# An antibody Fv against an acyl carrier protein

Our target is the acyl carrier protein of an unclassified Nonomuraea.

Target sequence: MTDDQITDVLRGHCARVLGVSPAQIGPHTDLREELDADSLDFAELHAVVEDEWGTFADDRLQRVRTVADMAAVIRRHLTAVGG

Starting Fv, numbered sequentially along each chain: VH: EVQLVQSGAEVKKPGSSVKVSCKASGGSFRYHPINWVRQAPGQGLEWMGGILVAIGLTNYAQKFQGRVTITADESTSTAYMELSSLRSEDTAVYFCARASRWTGRGLAIWGQGTMVTVSS VL: QSVLTQPPSASGTPGLRVTISCSGSSSITERSRVNWYQHLPGTAPKLLIHSNNNRPSGVPDRFSGSKSGTSASLAISGLQSEDEADYYCAAEQGRSYITVFGGGTKLTVL

In silico complex, binder last:
């Protein structure tokens, strides 16, 4: 899966979780500061990401706030599991 | 292919407790809330509460506050619902349920249900 | 006080359309998401509609949902005999995972 494909899928999930249009989410949009994402929202996003791309060994996904940074965490995860 | 498999039917006496298990497989456990819903005979669906392991959050419906305890064991991907001080009106089918990645918070995935009968 | 009111029963003729209402001024707000469930006794409930008007994969397109103000509606077009079931609306409380169910509607197909 390419970085652009990961980003597109992830943006769709973020929009659904936060109840906003995908057009409101750029790669560097701070989901917490600009779209009011809270800890429940990030837990839901993590759940969706793990259902899509497999379980993460750590909480690194919880520590990032943008689609670009989440995609980077996902890409490293997929490389590590051979996927 | 996410599945929720519940423990078997139980017959209990009034005043006792019941603990129903719900084992999750095939998906993320700690980041999806596990919800508990029951239906007594001739009654509608009632949300009892739920647990979101990732942030240590447990919510209970006000009707069950003080009698219900919801816990989870991450090592076995199993959630538990314990209902104490049982009464005959607690006779019901108890379900666990969770959302899928496509359904927001809509409960797309359900356990098979656990019949709990409370009789003297 | 979270209450969702549904008619206790509804009926429809095969091939025609039926709607089931769900209202709750304190339980359905502009930001609430309403879900609909089909339930046959002896089985687990089935999600028909999530997030007001979205169908999960595998749900026929004759099922549709809508929400306006403090009310929501489930519509079933091309009504079939297997649609005879109990139908529940449920509302998410804001962006939490707390859920309130309506009292349910028994649909009879005549």
């Amino acid at each position: 899966m390419t970085d652009d494909q990961i980003t597109d899928v992830l943006r769709g999930h973020c929009a659904r979780v936060l109840g906003v249009s995908p057009a409101q989410i750029g790669p560097h949009t701070d989901l917490r500061e600009e779209l009011d994402a809270d800890s429940l929202d990030f837990a839901e996003l993590h759940a969706v990401v793990e259902d899509e791309w497999g379980t993460f060994a750590d909480d690194r996904l919880q520590r990032v706030r943008t689609v670009a940074d989440m995609a980077a965490v996902i890409r490293r995860h997929l490389t590590a599991v051979g996927g | 292919e996410v599945q929720l498999v519940q423990s078997g039917a139980e017959v209990k006496k009034p005043g006792s407790s019941v603990k129903v298990s719900c084992k999750a497989s095939g998906g993320s456990f700690r980041y999806h809330p596990i919800n508990w819903v029951r239906q007594a005979p001739g009654q509608g669906l009632e949300w009892m509460g739920g647990i979101l392991v990732a942030i240590g959050l447990t919510n209970y419906a006000q009707k069950f506050q003080g009698r219900v305890t919801i816990t989870a064991d991450e090592s076995t991907s199993t959630a538990y619902m314990e209902l104490s001080s049982l009464r005959s009106e607690d006779t019901a089918v108890y379900f666990c349920a969770r959302a899928s990645r496509w359904t927001g918070r809509g409960l797309a995935i359900w356990g098979q249900g656990t019949m709990v009968t409370v009789s003297s | 006080q979270s209450v969702l009111t549904q008619p206790p029963s509804a009926s429809g003729t095969p091939g025609l359309r039926v709607t089931i209402s769900c209202s709750g001024s304190s339980s359905i707000t502009e930001r609430s998401r309403v879900n609909w469930y089909q339930h046959l006794p002896g089985t687990a409930p089935k999600l028909l509609i999530h997030s007001n008007n979205n169908r999960p994969s595998g749900v026929p397109d004759r099922f549709s949902g809508s929400k306006s103000g403090t009310s929501a509606s489930l519509a079933i077009s091309g009504l079939q005999s297997e649609d005879e079931a109990d139908y529940y609306c449920a509302a998410e409380q804001g962006r939490s995972y707390i859920t309130v169910f309506g009292g349910g509607t028994k649909l009879t197909v005549l």

All structures and binding effects here are model predictions, and experiments might show something different.

## The heavy-chain loops around target Asp51, and a light-chain edge

We begin with two heavy-chain mutations, S28T and R101D. Ser28 hydrogen-bonds to target Glu50 and Asp51, while Arg101 lies against target His13, Val48 and Asp51 and forms a salt bridge with Glu52. The pair is predicted to be harmful, so the starting design remains our parent sequence, the one we build on. The model cannot place this mutant reliably. An aspartate beside the target's carboxylates could well be repelled, but we cannot separate its effect from the threonine's.

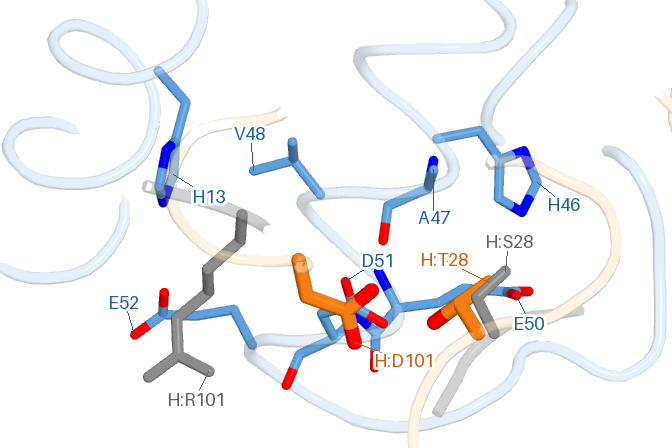
Heavy-chain R101D and S28T, laid onto the parent pose near target His13, Glu50, Asp51 and Glu52, with old side chains gray, new ones orange and target residues blue. The close-ups each come from a single predicted structure, whose polar contacts are dashed; the text follows the consensus of the predictions, so the two can differ.

Now take heavy-chain R101S alone, which removes that same arginine and its bridge to target Glu52. The change is predicted to be harmless, though no gain, and we keep the parent sequence. Serine still touches target Val48 and hydrogen-bonds to Asp51. Elsewhere, heavy-chain Trp102 loses target Arg16, while light-chain Arg33 gains a salt bridge with target Glu44. These exchanges may roughly cancel.

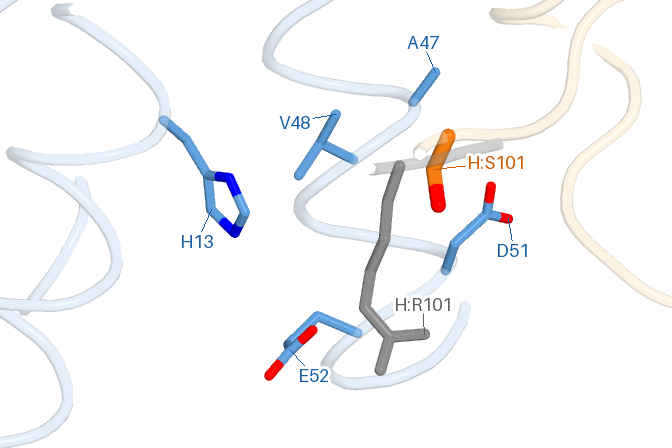
Heavy-chain R101S beside target His13, Val48, Asp51 and Glu52.

Over on the light chain, S96P replaces a CDR-L3 serine that only grazes target Leu40. Predicted binding is essentially unchanged, and the serine stays. Proline makes the same glancing contact, so the loop seems to accept a stiffer backbone here without profiting from it.

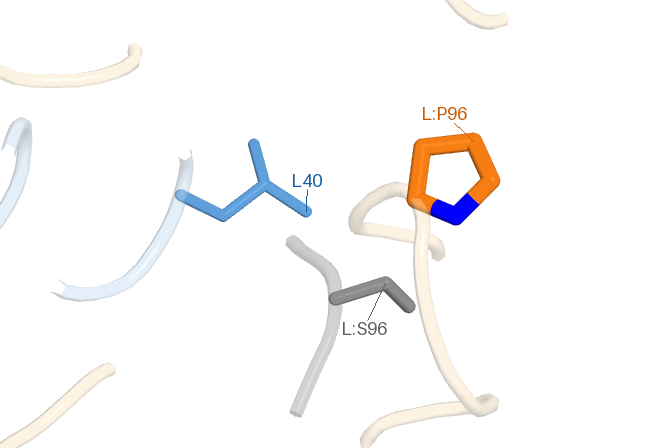
Light-chain S96P next to target Leu40.

What about an aromatic ring where heavy-chain Arg101 reaches across target His13, Val48, Asp51 and Glu52? The R101Y mutant is predicted to bind more weakly, and we set it aside. There is no dependable pose to inspect. Since serine is tolerated, lost charge alone is an unlikely explanation; perhaps the rigid ring fits poorly where a flexible arginine lies.

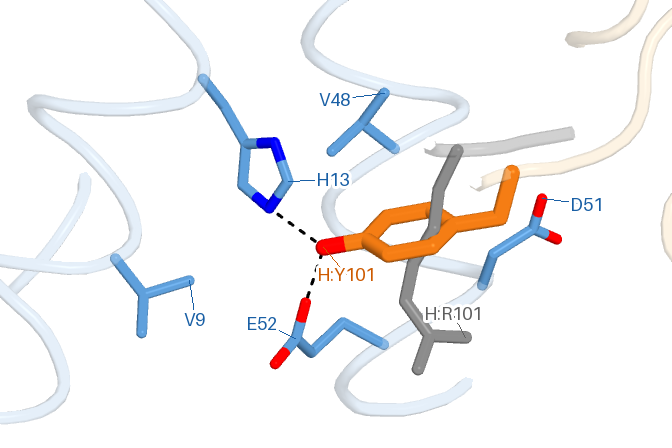
Heavy-chain R101Y among target Val9, His13, Val48, Asp51 and Glu52.

Next come heavy-chain G27Y and L52M together. Gly27 brushes target Asp51, and Leu52, in CDR-H2, rests on target Ala43. By the model, this mutant is less likely to bind, so neither mutation is kept. Its placement is uncertain. Replacing glycine restricts a loop, and methionine reshapes a hydrophobic contact, so either could be responsible.

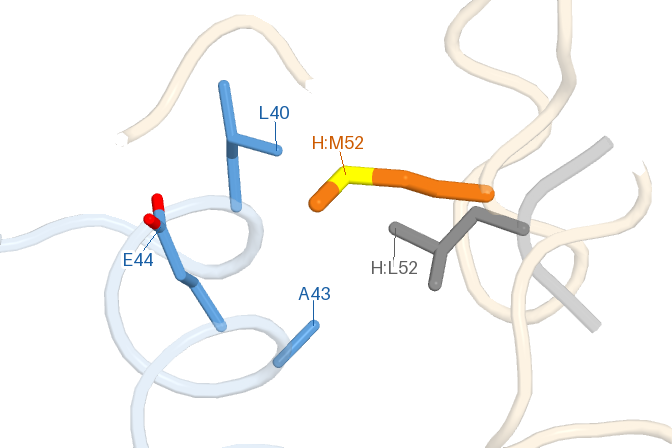
Heavy-chain L52M near target Leu40, Ala43 and Glu44.

Heavy-chain R101N puts a short, neutral amide in place of the arginine that pairs with target Glu52. It is predicted to be harmful, and arginine stays. The model settles on no clear binding mode, so contacts cannot tell us why asparagine fares worse than serine. Being small and polar is apparently not enough.

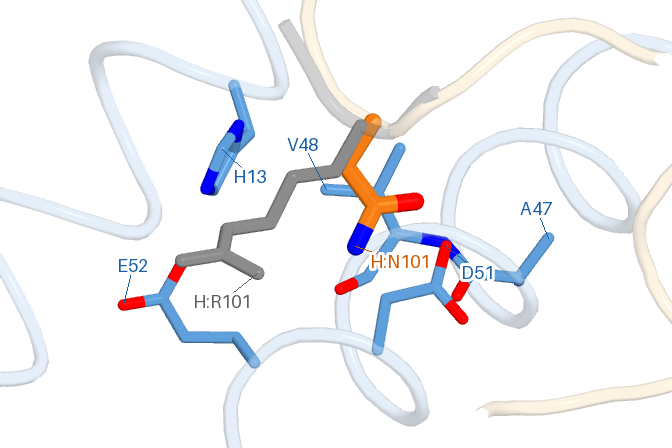
Heavy-chain R101N, laid onto the parent pose beside target His13, Val48, Asp51 and Glu52.

One residue along, heavy-chain W102Y changes the tryptophan that leans on target His13 and Arg16. This mutant is about as likely to bind as the parent sequence, by the model, and is not carried forward. Tyrosine keeps those contacts and adds a hydrogen bond to target Glu52. Either ring seems to serve, and the new bond may merely replace one made with water.

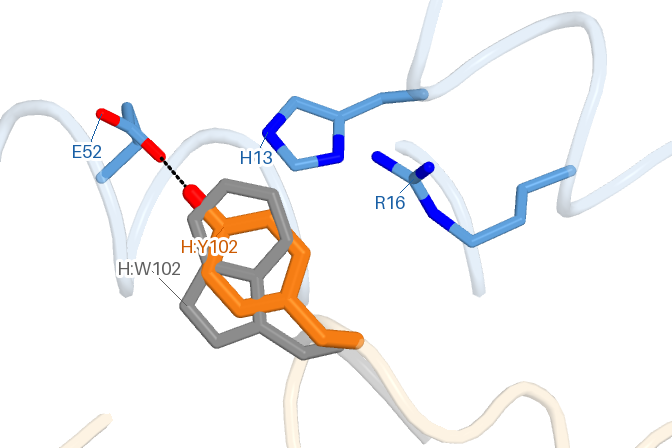
Heavy-chain W102Y with target His13, Arg16 and Glu52.

Now we pair heavy-chain Y31Q with R98Y. Tyr31 spreads over target Ala43, His46, Ala47 and Gln62, and Arg98 forms a salt bridge with target Asp51. The prediction is weaker binding, so the parent sequence stands. We have no trustworthy structure, but the mutant gives up both a broad ring against the helix and a charge partner for Asp51, and either loss could matter.

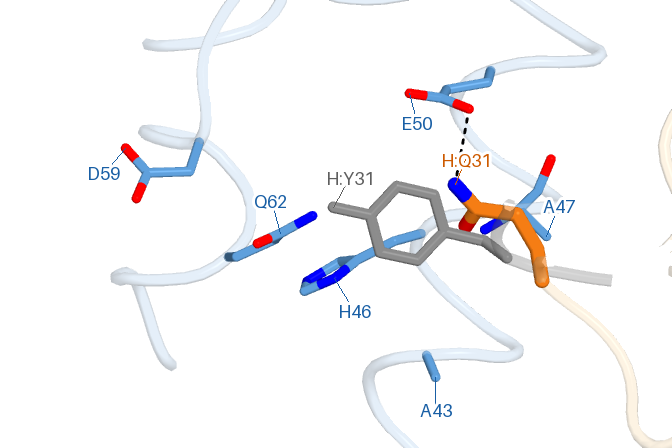
Heavy-chain Y31Q facing target Ala43, His46, Ala47 and Gln62.

Its neighbor, heavy-chain His32, touches target Ala47 and hydrogen-bonds to Asp51. With H32R, the Fv is predicted to bind more tightly, and this becomes our parent sequence. Arginine keeps the Ala47 contact and forms salt bridges with target Glu44 and Asp51. Light-chain Tyr97 also settles against target Leu40, although heavy-chain Ser28 loses its bonds to target Glu50 and Asp51. A longer, reliably positive side chain probably suits this acidic helix better than a mostly neutral histidine.

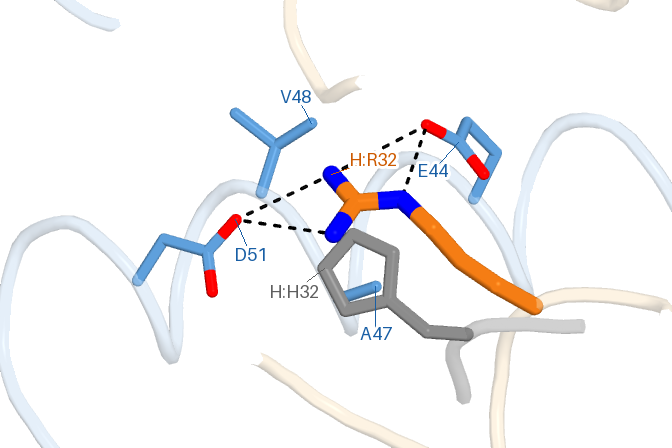
Heavy-chain H32R along target Glu44, Ala47, Val48 and Asp51.

## The rim near target Arg16, Asp41 and Glu44

Light-chain S51L alters a CDR-L2 serine that is just within reach of target Arg16 and Gly19. The mutation is predicted to be neutral, and we leave it behind. Leucine finds no lasting contact, though light-chain Arg95 picks up a salt bridge with target Asp38. Position 51 is probably too peripheral for extra hydrophobic surface to count.

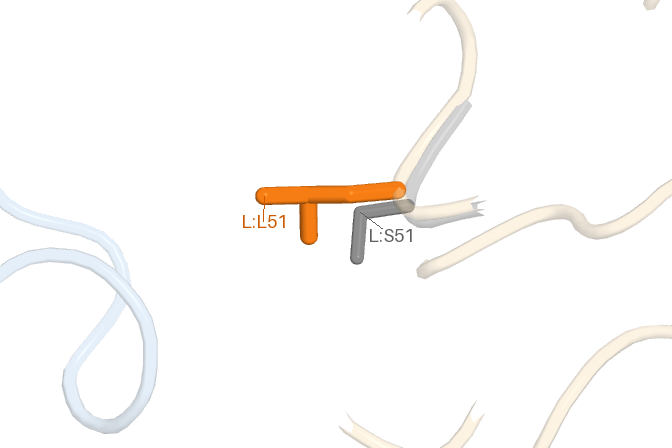
Light-chain S51L, with the parent laid onto the new pose and no target residue close enough to draw.

In CDR-H3, heavy-chain S100N replaces a serine that skims target Glu44. The model predicts much the same binding, so the parent sequence is unchanged. Asparagine does not steadily engage the target. Heavy-chain Ser28 regains its hydrogen bond to target Glu50, a reminder that an added contact need not mean a better design.

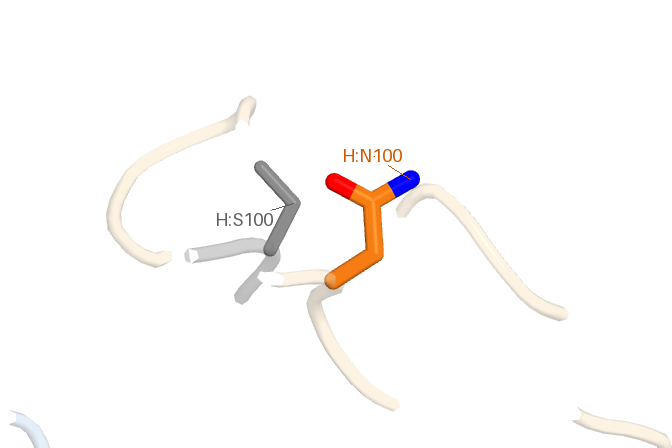
Heavy-chain S100N, with no target residue near enough to be shown.

Light-chain G94R puts a long side chain on a CDR-L3 glycine that has no consistent contact with the target. It is predicted to be helpful, and joins heavy-chain H32R in the parent sequence. Arg94 forms a salt bridge with target Asp41, and light-chain Arg31 now hydrogen-bonds to the backbone of target Leu18. Heavy-chain Arg101 loses its bridge to target Glu52, but bringing more positive charge to the acidic patch around Asp41 plausibly outweighs that.

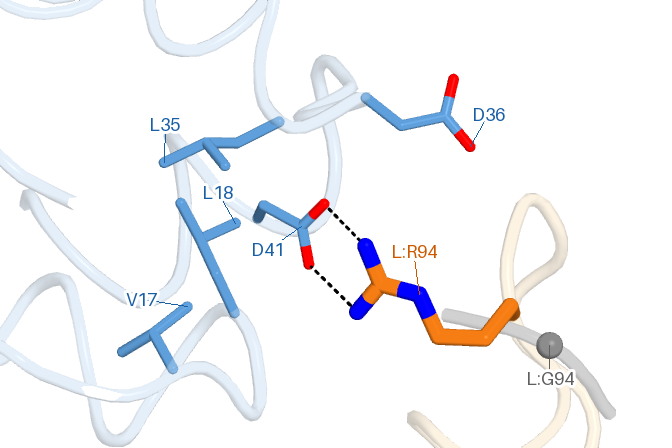
Light-chain G94R, with the parent laid onto the new pose, near target Leu18, Asp36 and Asp41.

## The patch at target Leu40 and Ala43

Heavy-chain L52Y enlarges the leucine that sits on target Ala43. This mutant is predicted to bind far more weakly, and we keep leucine. Yet tyrosine contacts target Leu40 and Ala43 and hydrogen-bonds to the backbone of Ala43 and Glu44, while heavy-chain Ile55 loses target Ser39. Those contacts do not explain so large a drop. One possibility is that a bulky ring with a polar tip is costly to bury here.

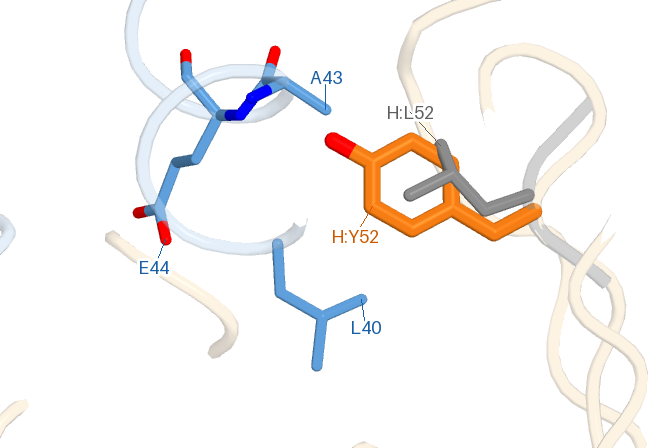
Heavy-chain L52Y against target Leu40, Ala43 and Glu44.

The next mutant spans both chains, with heavy-chain P33N and light-chain Y97L. Pro33 has no stable contact with the target, while Tyr97 lies against target Leu40. By the model, the combination is more likely to bind, and both mutations enter the parent sequence. Leu97 still meets Leu40, and Asn33 stays clear of the target. Heavy-chain Ser28 gains contacts with target Ala47 and Glu50, while heavy-chain Leu52 leaves target Ala43. Leucine may fit Leu40 more neatly, or removing proline may let CDR-H1 relax; we cannot credit either alone.

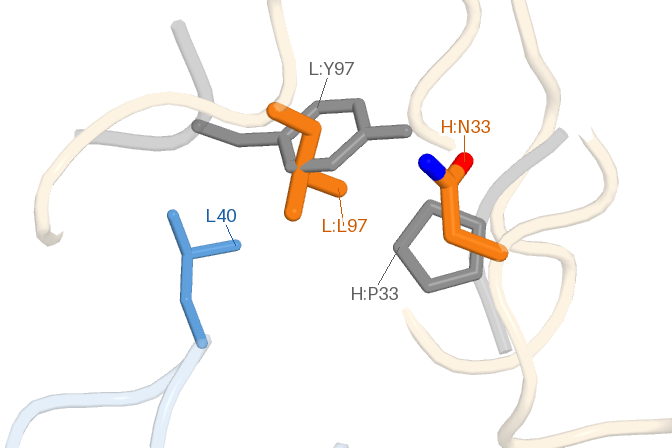
Light-chain Y97L and heavy-chain P33N, shown with target Leu40.

## CDR-H1 and the CDR3 loops along the acidic surface

Consider heavy-chain Y31F with G104N. Tyr31 now covers target Ala43, His46, Ala47 and Glu50 and hydrogen-bonds to Gln62, while Gly104 scarcely reaches target Glu44. Together they are predicted to be very harmful, and both are dropped. Phenylalanine keeps the packing but lacks the hydrogen bond, and Asn104 presses against target Leu40 and Glu44. The Fv shifts, and heavy-chain Ser28 loses target Ala47 and Glu50. The missing hydroxyl, crowding at position 104, or both could be the cause.

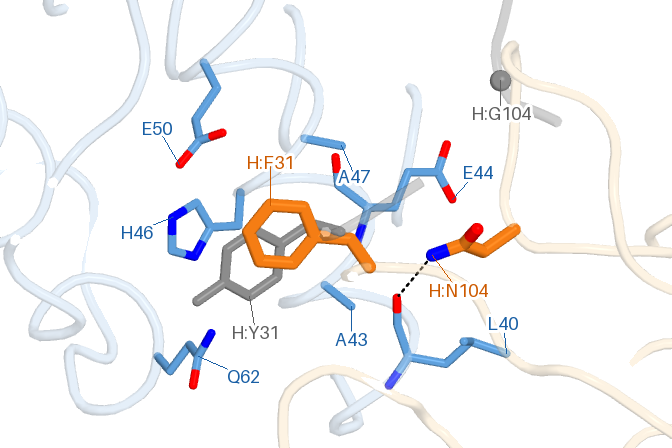
Heavy-chain Y31F and G104N with target Leu40, Glu44, His46 and Gln62.

Heavy-chain Y31R changes that same tyrosine, this time alongside light-chain R95I. Arg95 forms salt bridges with target Asp36, Asp38 and Asp41 and hydrogen-bonds to the Asp36 backbone. The model finds this mutant much less likely to bind, so we stay with the parent sequence. No reliable pose emerges. Isoleucine cannot pair with those aspartates, and arginine may be a poor substitute for a flat ring, but their shares of the damage are unknown.

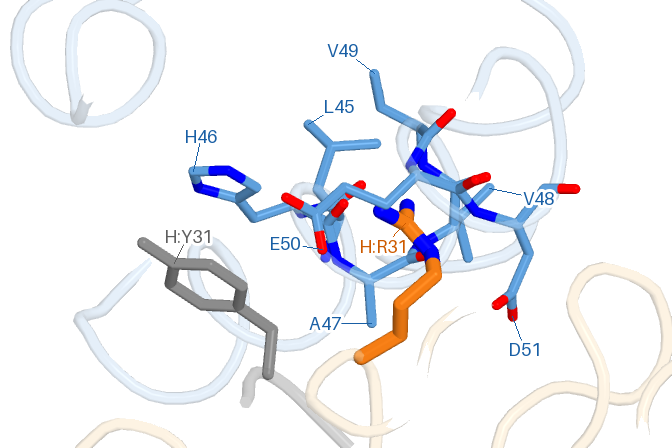
Heavy-chain Y31R, laid onto the parent pose near target His46, Ala47, Glu50 and Asp51.

With heavy-chain R32V, a short hydrophobic residue replaces the arginine that touches target Ala47 and pairs with Asp51. Binding is predicted to be far weaker, and arginine is retained. Valine makes no sustained contact, the Fv moves on the target, and heavy-chain Ser28 comes away from target Ala47 and Glu50. Taken with the histidine we saw earlier, this suggests that position 32 rewards both reach and positive charge.

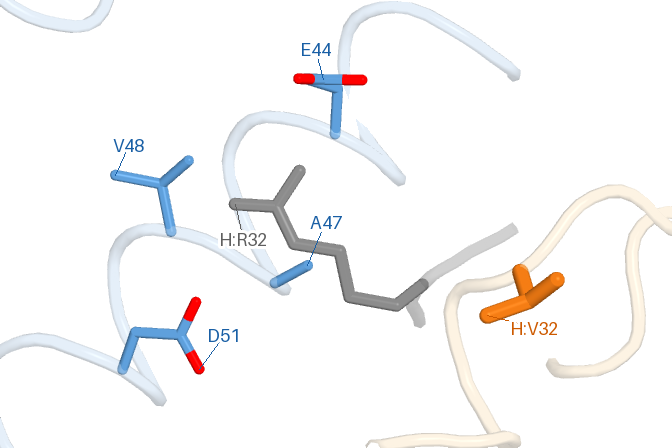
Heavy-chain R32V opposite target Glu44, Ala47, Val48 and Asp51.

Now combine heavy-chain R98K and W102Q. Arg98 bridges to target Asp51, and Trp102 rests against target His13 and Arg16. This pair is predicted to be strongly harmful and is not adopted. Lysine keeps the charge but no longer holds Asp51, and glutamine leaves His13 and Arg16, merely brushing Asp51. Heavy-chain Arg101 also loses target His13 and Val48. CDR-H3 may depend on arginine's longer, forked side chain at 98, on a ring at 102, or on both.

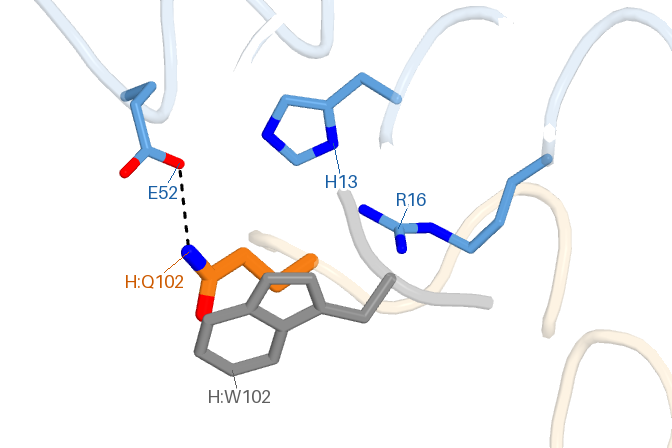
Heavy-chain W102Q near target His13, Arg16 and Glu52.

## The whole interface

The best design of the series carries heavy-chain H32R and P33N with light-chain G94R and Y97L, and it is predicted to bind far more tightly than the starting Fv.

Its sequence: VH: EVQLVQSGAEVKKPGSSVKVSCKASGGSFRYRNINWVRQAPGQGLEWMGGILVAIGLTNYAQKFQGRVTITADESTSTAYMELSSLRSEDTAVYFCARASRWTGRGLAIWGQGTMVTVSS VL: QSVLTQPPSASGTPGLRVTISCSGSSSITERSRVNWYQHLPGTAPKLLIHSNNNRPSGVPDRFSGSKSGTSASLAISGLQSEDEADYYCAAEQRRSLITVFGGGTKLTVL

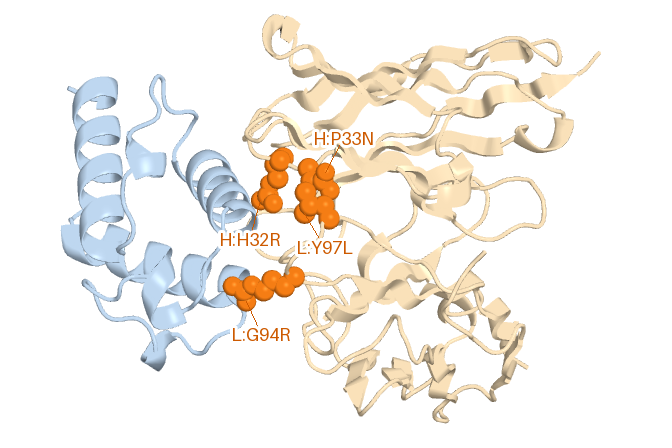
The whole final complex, with the target pale blue, the binder pale orange and side chains that differ from the start as orange spheres.

So what does this target want? Above all, the predictions favor arginines that reach its carboxylates. Heavy-chain Arg32 and Arg98 converge on target Asp51, and heavy-chain Arg105 pairs with target Asp41 and Glu44. Light-chain Arg94 meets target Asp41, while light-chain Arg95 spans target Asp36, Asp38 and Asp41. The case is clearest for Arg32 and Arg94, which single mutations isolate. For Arg95 and Arg98 it rests on double mutants, and for Arg105 on the modelled structure alone.

Between the charges, the predictions favor well-fitted packing: heavy-chain Tyr31 over target Ala43, His46 and Ala47, tryptophan or tyrosine at heavy-chain 102 against target His13 and Arg16, and light-chain Leu97 on target Leu40, tested only together with heavy-chain Asn33. Heavy-chain 101 accepts arginine or serine, and the mutations tried at light-chain 51 and 96 and heavy-chain 100 make little difference.

On the heavy chain, the predictions argue against valine at 32, tyrosine at 52, and tyrosine or asparagine at 101. With less certainty, because these mutations come in pairs, they also disfavor an acid at 101, replacing Tyr31, and adding side chains at Gly27 or Gly104.